Researcher: How does a small helical binder hold a surface where lysines and acids sit right beside aromatic and aliphatic side chains? It has to bury the greasy parts without stranding the charges. The target is a nuclear transport factor 2 family protein from Pedobacter.

Target sequence: MKNLILIALLSFSTVALAQTKSNTNSEVKSIESLGIALVDEQLAAYNTRDLEAFLSTYSDDIKIYSFPNKLSGEGKDYMTKVYGKFFKETPNLHCEIVNRTVLGNTIIDHEKVTGLTGGASMEAIAIYKLKDNKISEVYFISK

Starting minibinder: AVEALRRALEEVERAYREFKRIAESGGDPLDAIDEADRRTEEFKRRLLEALRELERMEERGEDTEETERELERLLERFFAVMLEFYQGYMGR

Folding the sequences together gives this model.
């Protein structure tokens, strides 16, 4: 009984979002440098559950796929709803990058995510593609 | 309270199945996300009610074993739904 109460209470905890800002962007000389900076920025926002900062790294027409080409969702309204819900529900969320490959406008991260509901964790491959200085597509491969 | 919680869980499961169907068929899932969130919040409310009833049963000296096991089963189902959603539609 005590385990159920503890699990339920921990799973429903809420954390206030912290806003980060920067009025100065570094000069990005190549698409690869820009991509690394954007993915790292959204990762930092993810790990602090900062929805506004997280969304700012994505294009308005962002498309999210299940690899290779099954569309799971698109647009910032979609991302606002799904990630807003997710950050609210997972106050202990943390993503660690296990391995990264960079080629042109593409960043591929092997991710390990902990702190999910019920103490669960998950792993995925995320393939980020850049367009017009934003992340415009993401493809996920689940374990 | 357990029966109401079970019904609330069934609504969560239905809402996430509908979200999955729409997302996987290339539809616009925004309303389905909102419905799934609403059902999740209702489940949370019913869970708190069930936990309070369980506490009152303990205070009265009643046997709570079967109620506890049913709550555990319902929570396990709920966590499985949430994990599937996070893994399949959130990525990270």
């Amino acid at each position: 009984m005590k385990n159920l109460i503890l699990i339920a209470l921990l799973s429903f905890s809420t954390v206030a979002l912290a806003q980060t800002k920067s009025n100065t962007n570094s000069e990005v000389k190549s698409i690869e440098s820009l991509g690394i900076a954007l993915v790292d920025e959204q990762l930092a926002a993810y790990n602090t559950r900062d929805l506004e900062a997280f969304l700012s790294t994505y294009s308005d027409d962002i498309k999210i796929y299940s690899f290779p080409n099954k569309l799971s969702g698109e647009g910032k309204d979609y991302m606002t709803k799904v990630y807003g819900k997710f950050f609210k529900e997972t106050p202990n969320l943390h993503c660690e990058i296990v391995n990264r490959t960079v080629l042109g406008n593409t960043i591929i991260d092997h991710e390990k995510v902990t702190g999910l509901t019920g103490g669960a964790s998950m792993e995925a491959i995320a393939i980020y593609k850049l367009k017009d200085n934003k992340i415009s597509e993401v493809y996920f491969i689940s374990k | 309270a357990v029966e109401a919680l079970r019904r609330a869980l069934e609504e969560v499961e239905r809402a996430y199945r509908e979200f999955k169907r729409i997302a996987e068929s290339g539809g616009d899932p925004l309303d389905a996300i909102d419905e799934a969130d609403r059902r999740t919040e209702e489940f949370k409310r019913r869970l708190l009610e069930a936990l309070r009833e369980l506490e009152r049963m303990e205070e009265r000296g009643e046997d709570t074993e079967e109620t506890e096991r049913e709550l555990e089963r319902l929570l396990e189902r709920f966590f499985a739904v949430m994990l599937e959603f996070y893994q399949g539609y959130m990525g990270r």

Modeller: All structures and binding changes here are predictions, with nothing measured. The binder's three helices gather around the target helix bearing Y78, V82, K85 and F86, and its tail reaches toward target Y46 and E111.

Researcher: What does A36→F/L47→F do in the binder's second helix?

Modeller: It is expected to help. A36 only grazes target K85, whereas F36 lies against it, replacing binder Y16 there. An aromatic ring can cover a lysine's hydrocarbon stem, which may contribute. F47 also finds target L4, and binder K44 pairs with target E89. This becomes the baseline.

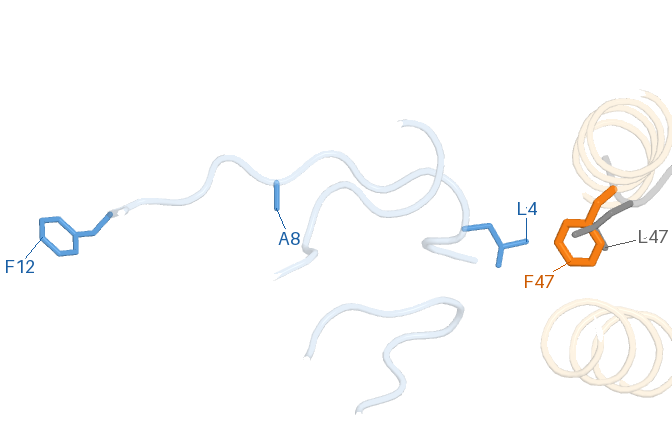
L47→F near target L4, A8 and F12, with the old side chain gray, the new one orange and target residues blue. Dashes in these pictures mark polar contacts in a single prediction; a bond that most other predictions lack is treated as absent in the text.

Researcher: And Y86→F/R92→Y, in the third helix and tail?

Modeller: The predicted effect is negative. Position 86 loses its hydrogen bonds, including one to target E89. R92 bonds to target Q42 and Y128 and pairs with E111, while Y92 simply rests against M122, A124 and F140. The new nonpolar contact apparently cannot repay those polar losses.

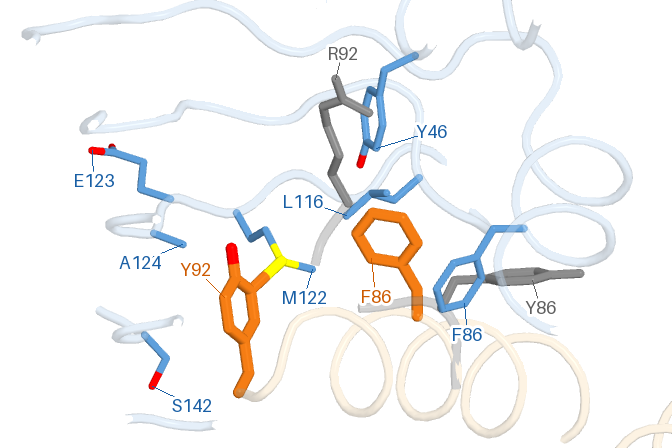
R92→Y and Y86→F, overlaid near target Y46, F86 and M122.

Researcher: What about trimming the third helix with L75→V/F79→V?

Modeller: Predicted binding is essentially unchanged, so the baseline stays. V75 no longer reaches target L4, but V79 still meets T117 and G118, suggesting that this loop does not require a ring.

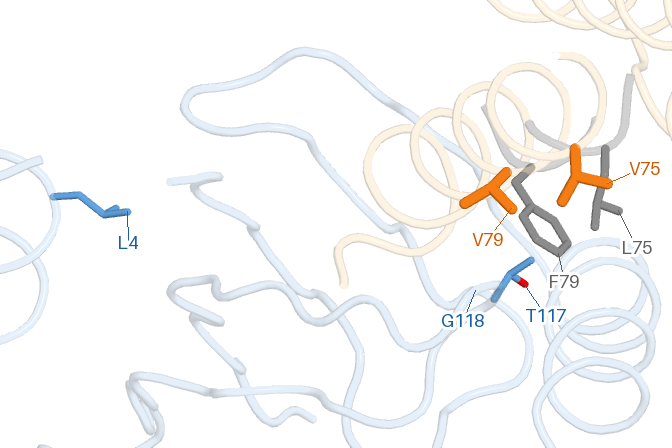
F79→V and L75→V near target L4, T117 and G118.

Researcher: How does P29→S/Y89→F fare?

Modeller: It is predicted to boost binding. Y89 offers a backbone hydrogen bond to target Y78. F89 bonds instead to Y83 and nestles among V82, Y83 and F86, a greasy patch that plausibly favors a ring without a hydroxyl. In the loop after the first helix, S29 gives up most of proline's contact with target Y78. Both substitutions enter the baseline.

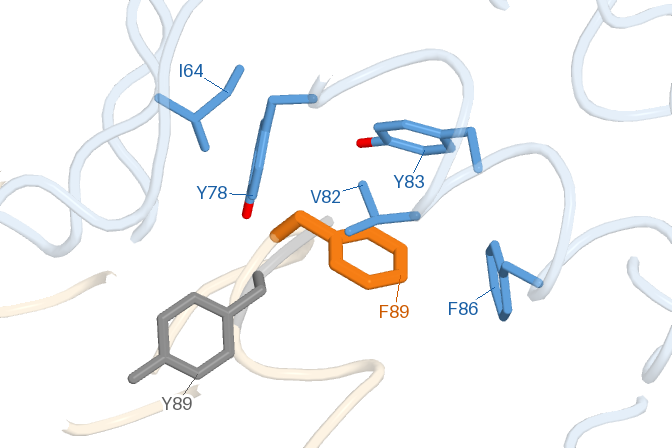
Y89→F, overlaid near target Y78, V82, Y83 and F86.

Researcher: Next, R73→E/G91→Q?

Modeller: That is expected to hurt. Position 73, in the third helix, stays clear of the target either way. Q91 makes firmer contact with target F140 than glycine does, but binder E24 and L30 lose contacts with target K70, Y78 and K81. Which substitution is responsible is unclear.

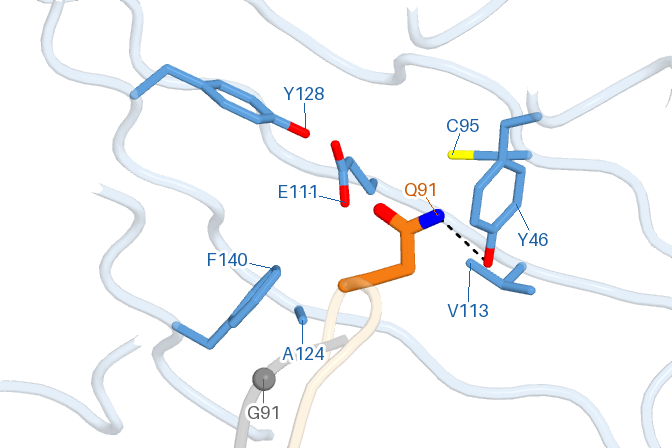
G91→Q, overlaid near target Y46, A124 and F140.

Researcher: What happens with A23→K/E24→L/F85→M?

Modeller: The predicted effect is strongly negative, and the binder has no reliable placement. In the first helix, leucine cannot keep E24's salt bridge to target K70, and K23 adds positive charge nearby. The third helix also loses a ring against target V82 and K85. Any of these could matter.

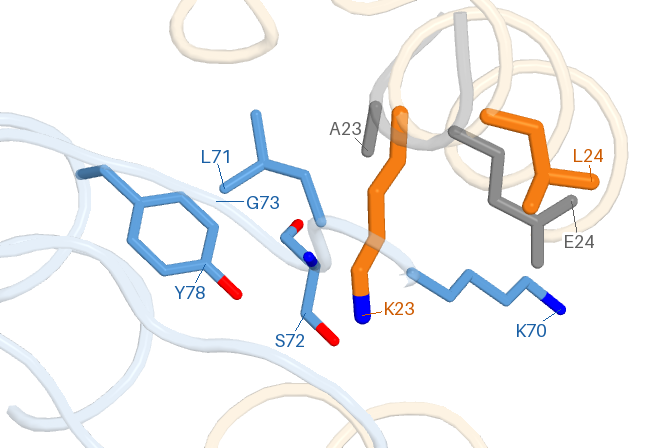
E24→L and A23→K on the baseline pose, near target K70, L71 and S72.

Researcher: And A80→S/G91→Q?

Modeller: This is predicted to diminish binding. Neither residue at 80 engages the target, and Q91 merely brushes target M122, A124 and F140. Binder L30 and I33 slip off target Y78, which might account for the cost.

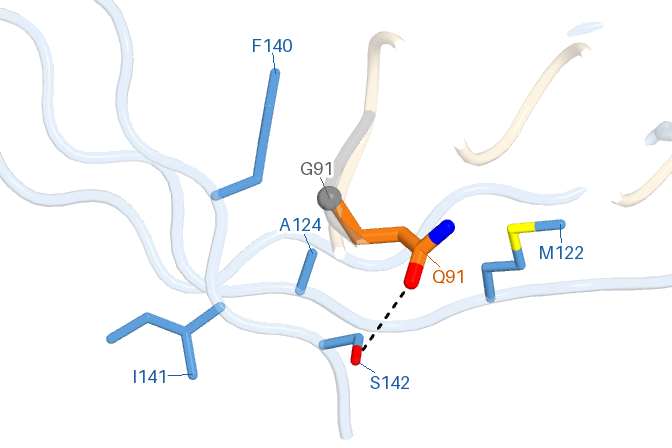
G91→Q near target M122, A124 and F140.

Researcher: What about G88→N/M90→A/G91→Q, where the third helix ends?

Modeller: That is expected to help greatly, and it becomes the baseline. N88 drops a backbone bond to target S72. A90 gives up methionine's reach to target L116 and M122 but keeps F86 and bonds through its backbone to Y46. Q91 now lies across target M122, A124 and F140, with a backbone bond to Y83. Since Q91 also appears in two losing designs, I infer that its neighbors let the tail settle differently.

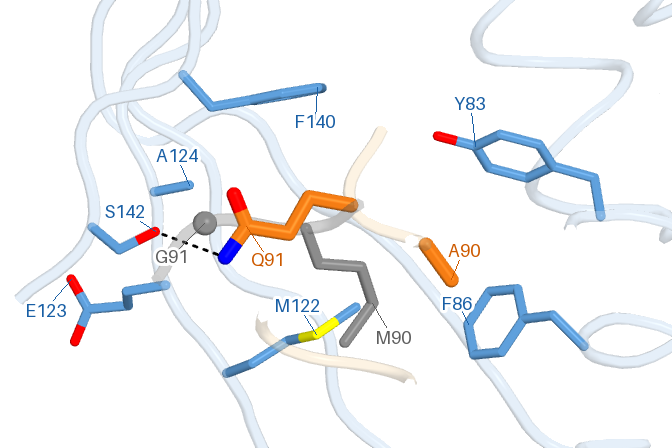
G91→Q and M90→A, overlaid near target Y83, F86, M122 and F140.

Researcher: Does K44→L/F79→M/Q91→M change anything?

Modeller: The predicted effect is neutral, and the baseline stands. M79 and M91 keep their predecessors' contacts, so glutamine's amide seems dispensable. L44 loses a salt bridge to target E89 but also escapes the like charge of K85, and these may cancel.

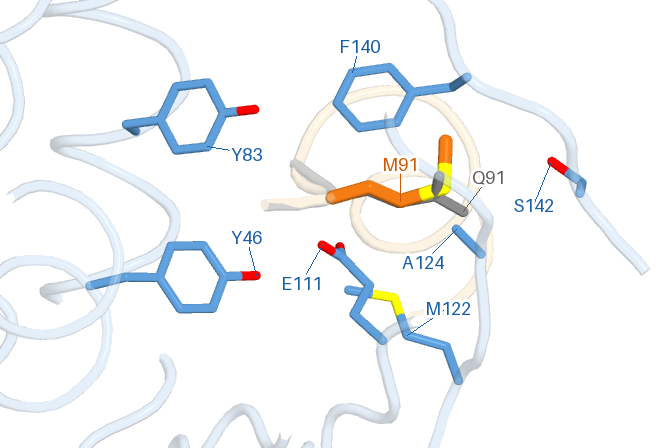
Q91→M near target Y83, M122, A124 and F140.

Researcher: And Q87→T/A90→V?

Modeller: It is expected to hurt. T87 still meets target M122. V90 adds contact with target V82 and Y83 but loses the backbone bond to Y46, so a branched side chain may displace the tail.

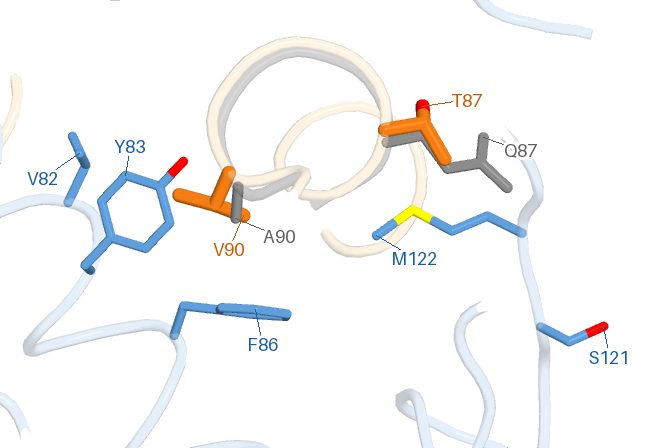
A90→V and Q87→T near target V82, Y83, F86 and M122.

Researcher: How about F19→Y/L30→F/D37→N, across the first two helices?

Modeller: That is predicted to diminish binding sharply, leaving the docking uncertain. F19 and L30 both lean on target Y78, where larger replacements might crowd. N37 also lacks the charge that pairs D37 with target K85.

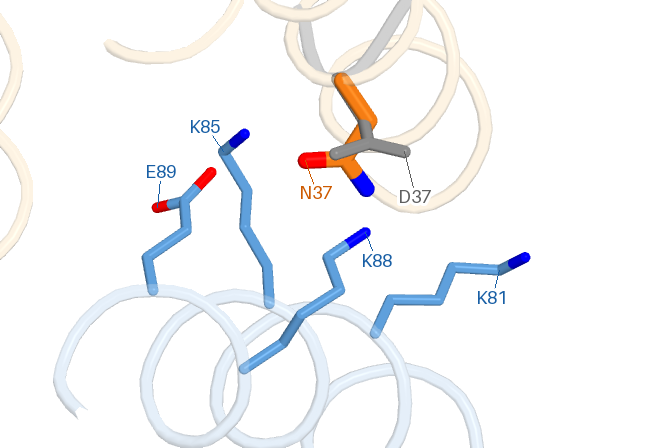
D37→N on the baseline pose, near target K81, K85, K88 and E89.

Researcher: What does D37→E/E41→R/F79→L do?

Modeller: The predicted effect is heavily negative, with no dependable binding mode. Arginine replaces an acid paired with target K88, inviting repulsion, and E37 lengthens the partner of target K85. Position 79 tolerates valine and methionine in other designs, so I suspect the charged substitutions.

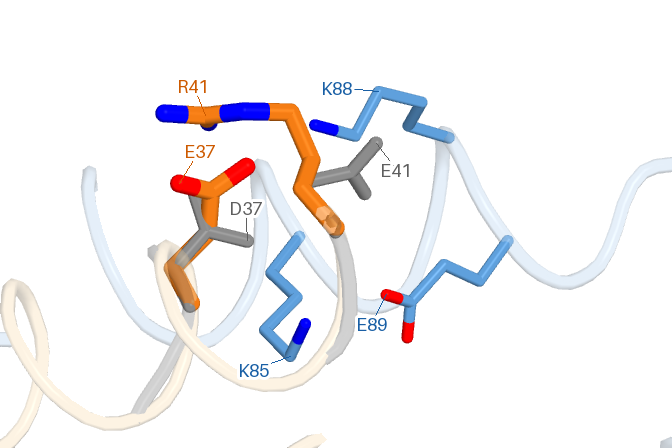
D37→E and E41→R on the baseline pose, near target K85, K88 and E89.

Researcher: And F36→A/Q91→F?

Modeller: This is expected to hurt badly. A36 leaves target K85, binder Y16 returns there, and binder K44 loses its bridge to target E89. F91 keeps glutamine's contacts. That points toward the missing ring at 36, although strain from F91 cannot be excluded.

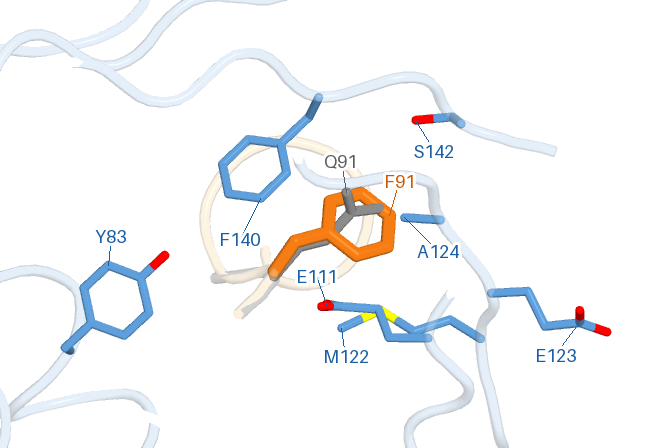
Q91→F near target Y83, M122, A124 and F140.

Researcher: What of two arginines, A23→R/M82→R?

Modeller: They are predicted to diminish binding severely, and no trustworthy complex emerges. A23 skims target L71 and S72, and M82 skims K85 and E89. Long cations may fit poorly at these close edges of a lysine-rich surface.

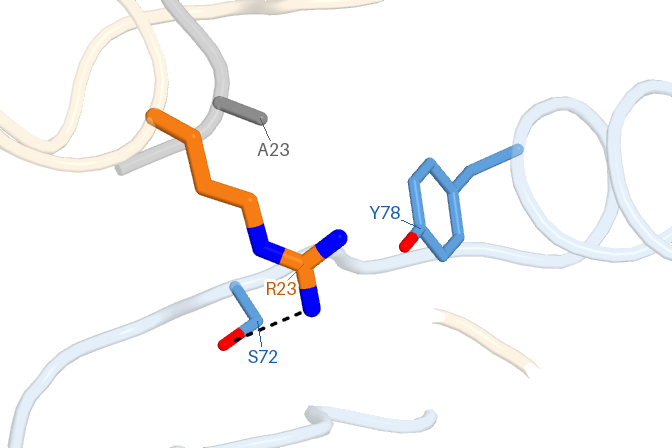
A23→R near target S72 and Y78.

Researcher: How does F85→Q/Y86→K/A90→E turn out?

Modeller: The predicted effect is strongly negative, and the binder docks differently. The old residues cover target V82, K85 and F86. Now Q85 grazes target N69, K86 bonds to Y65 and E90 has no stable partner. Polar replacements probably cannot bury the original patch.

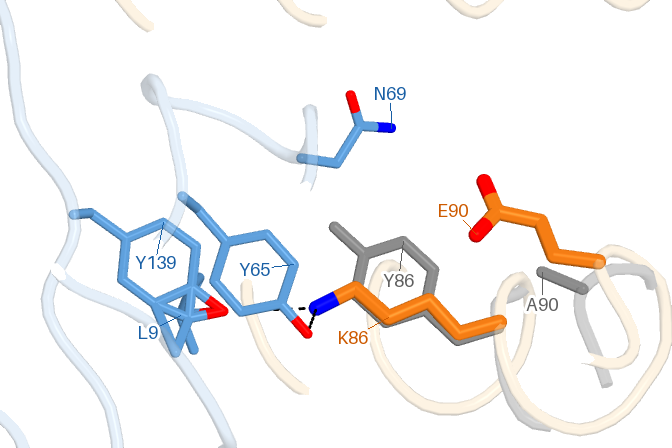
Y86→K and A90→E, overlaid near target Y65 and N69.

Researcher: And E24→G/L83→A?

Modeller: That is expected to hurt. G24 forfeits the salt bridge to target K70. A83, in the third helix, loses target L116 and hardly reaches A120. Both remove useful-looking contact, and glycine may also loosen the first helix.

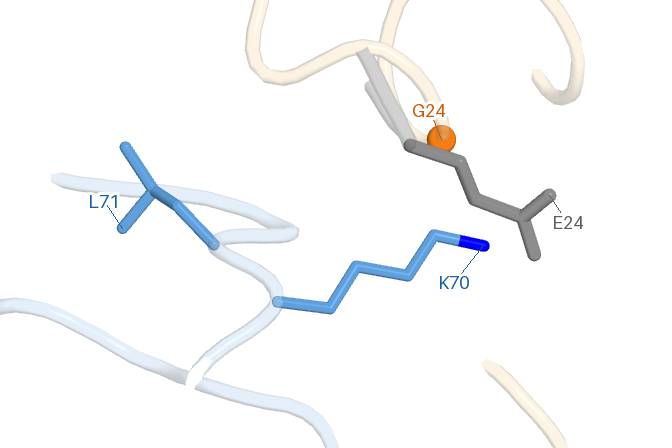
E24→G near target K70 and L71.

Researcher: What about F19→D/I33→M/E41→M?

Modeller: It is predicted to diminish binding greatly, with no settled pose. Aspartate replaces a ring against target Y78, methionine replaces the branched contact with K81 and V82, and the acid facing K88 disappears. Their separate costs are unknown.

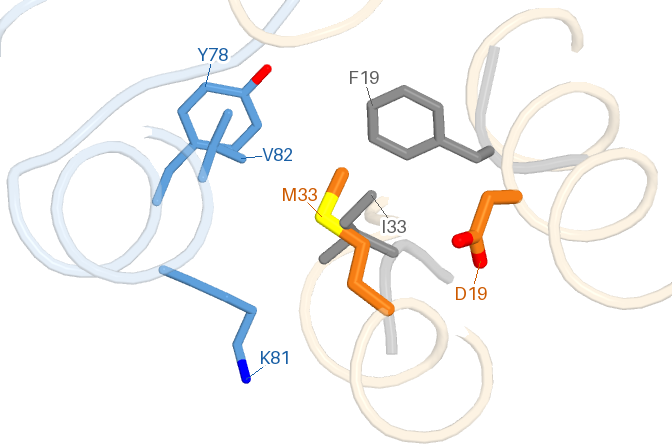
I33→M and F19→D near target Y78, K81 and V82.

Researcher: And F85→Y/Q87→G/A90→L?

Modeller: This is expected to hurt considerably, and the placement is unreliable. Y85 brings a hydroxyl toward target V82, G87 removes the side chain against M122, and L90 adds bulk beside F86. Crowding would fit the valine result, but remains an inference.

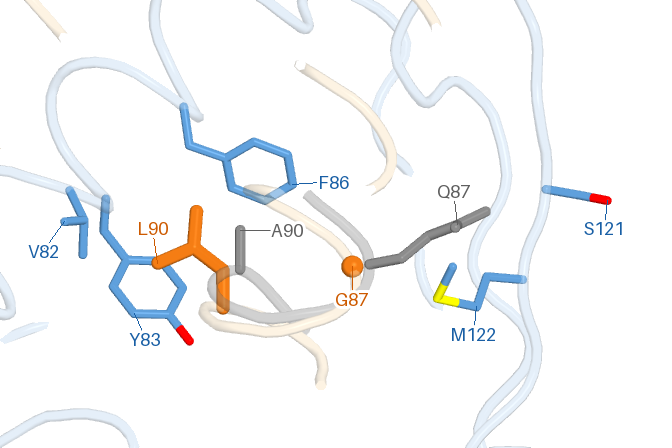
A90→L and Q87→G near target V82, Y83, F86 and M122.

Researcher: What does I33→L/F85→M do?

Modeller: The predicted effect is negative. L33 keeps target K81 and V82, while M85 keeps V82 but loses K85. Binder E41 switches from target K88 to K85. Thinner cover over that lysine may be the cost.

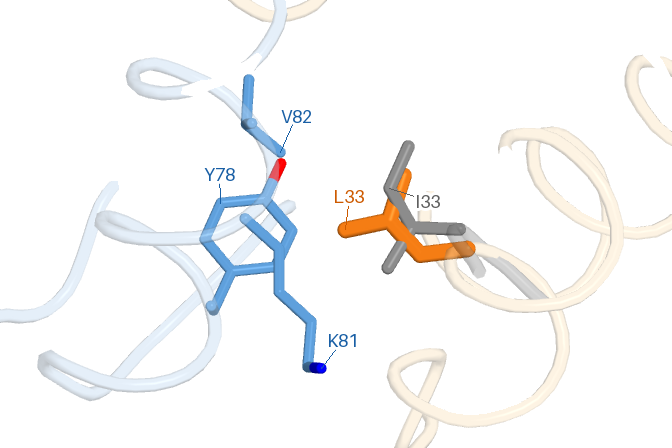
I33→L near target Y78, K81 and V82.

Researcher: Which design comes out best overall?

Modeller: The one carrying P29→S/A36→F/L47→F/G88→N/M90→A/Y89→F/G91→Q. Its modelled interface is confident, and it is expected to bind far better than the start.

Final sequence: AVEALRRALEEVERAYREFKRIAESGGDSLDAIDEFDRRTEEFKRRFLEALRELERMEERGEDTEETERELERLLERFFAVMLEFYQNFAQR

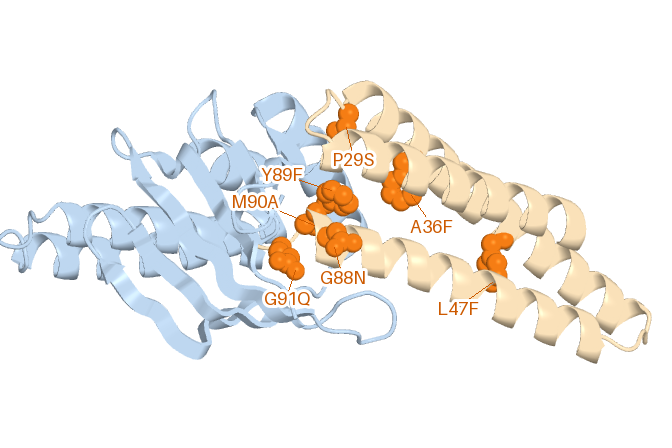
The final complex, with the target pale blue, the binder pale orange and side chains that differ from the start as orange spheres.

Researcher: So what does this target want from a binder?

Modeller: The predictions favor nonpolar cover along its helix: binder F19, L30 and I33 over target Y78, K81 and V82, rings at binder 36 and 85 against target K85, and binder Y86 against target F86 with a hydrogen bond to E89. Acids at binder 24, 34, 37 and 41 match target K70, K81, K85 and K88 respectively, and binder L83 covers target L116.

In the tail, they favor a small residue at 90, glutamine or methionine at 91 across the target's strands, and R92 paired with target D109 and E111. Binder 79 is more forgiving. They disfavor cations near the target's lysines, charged replacements on the greasy patch and branched bulk at 90, though every such preference rests on substitutions made in combination.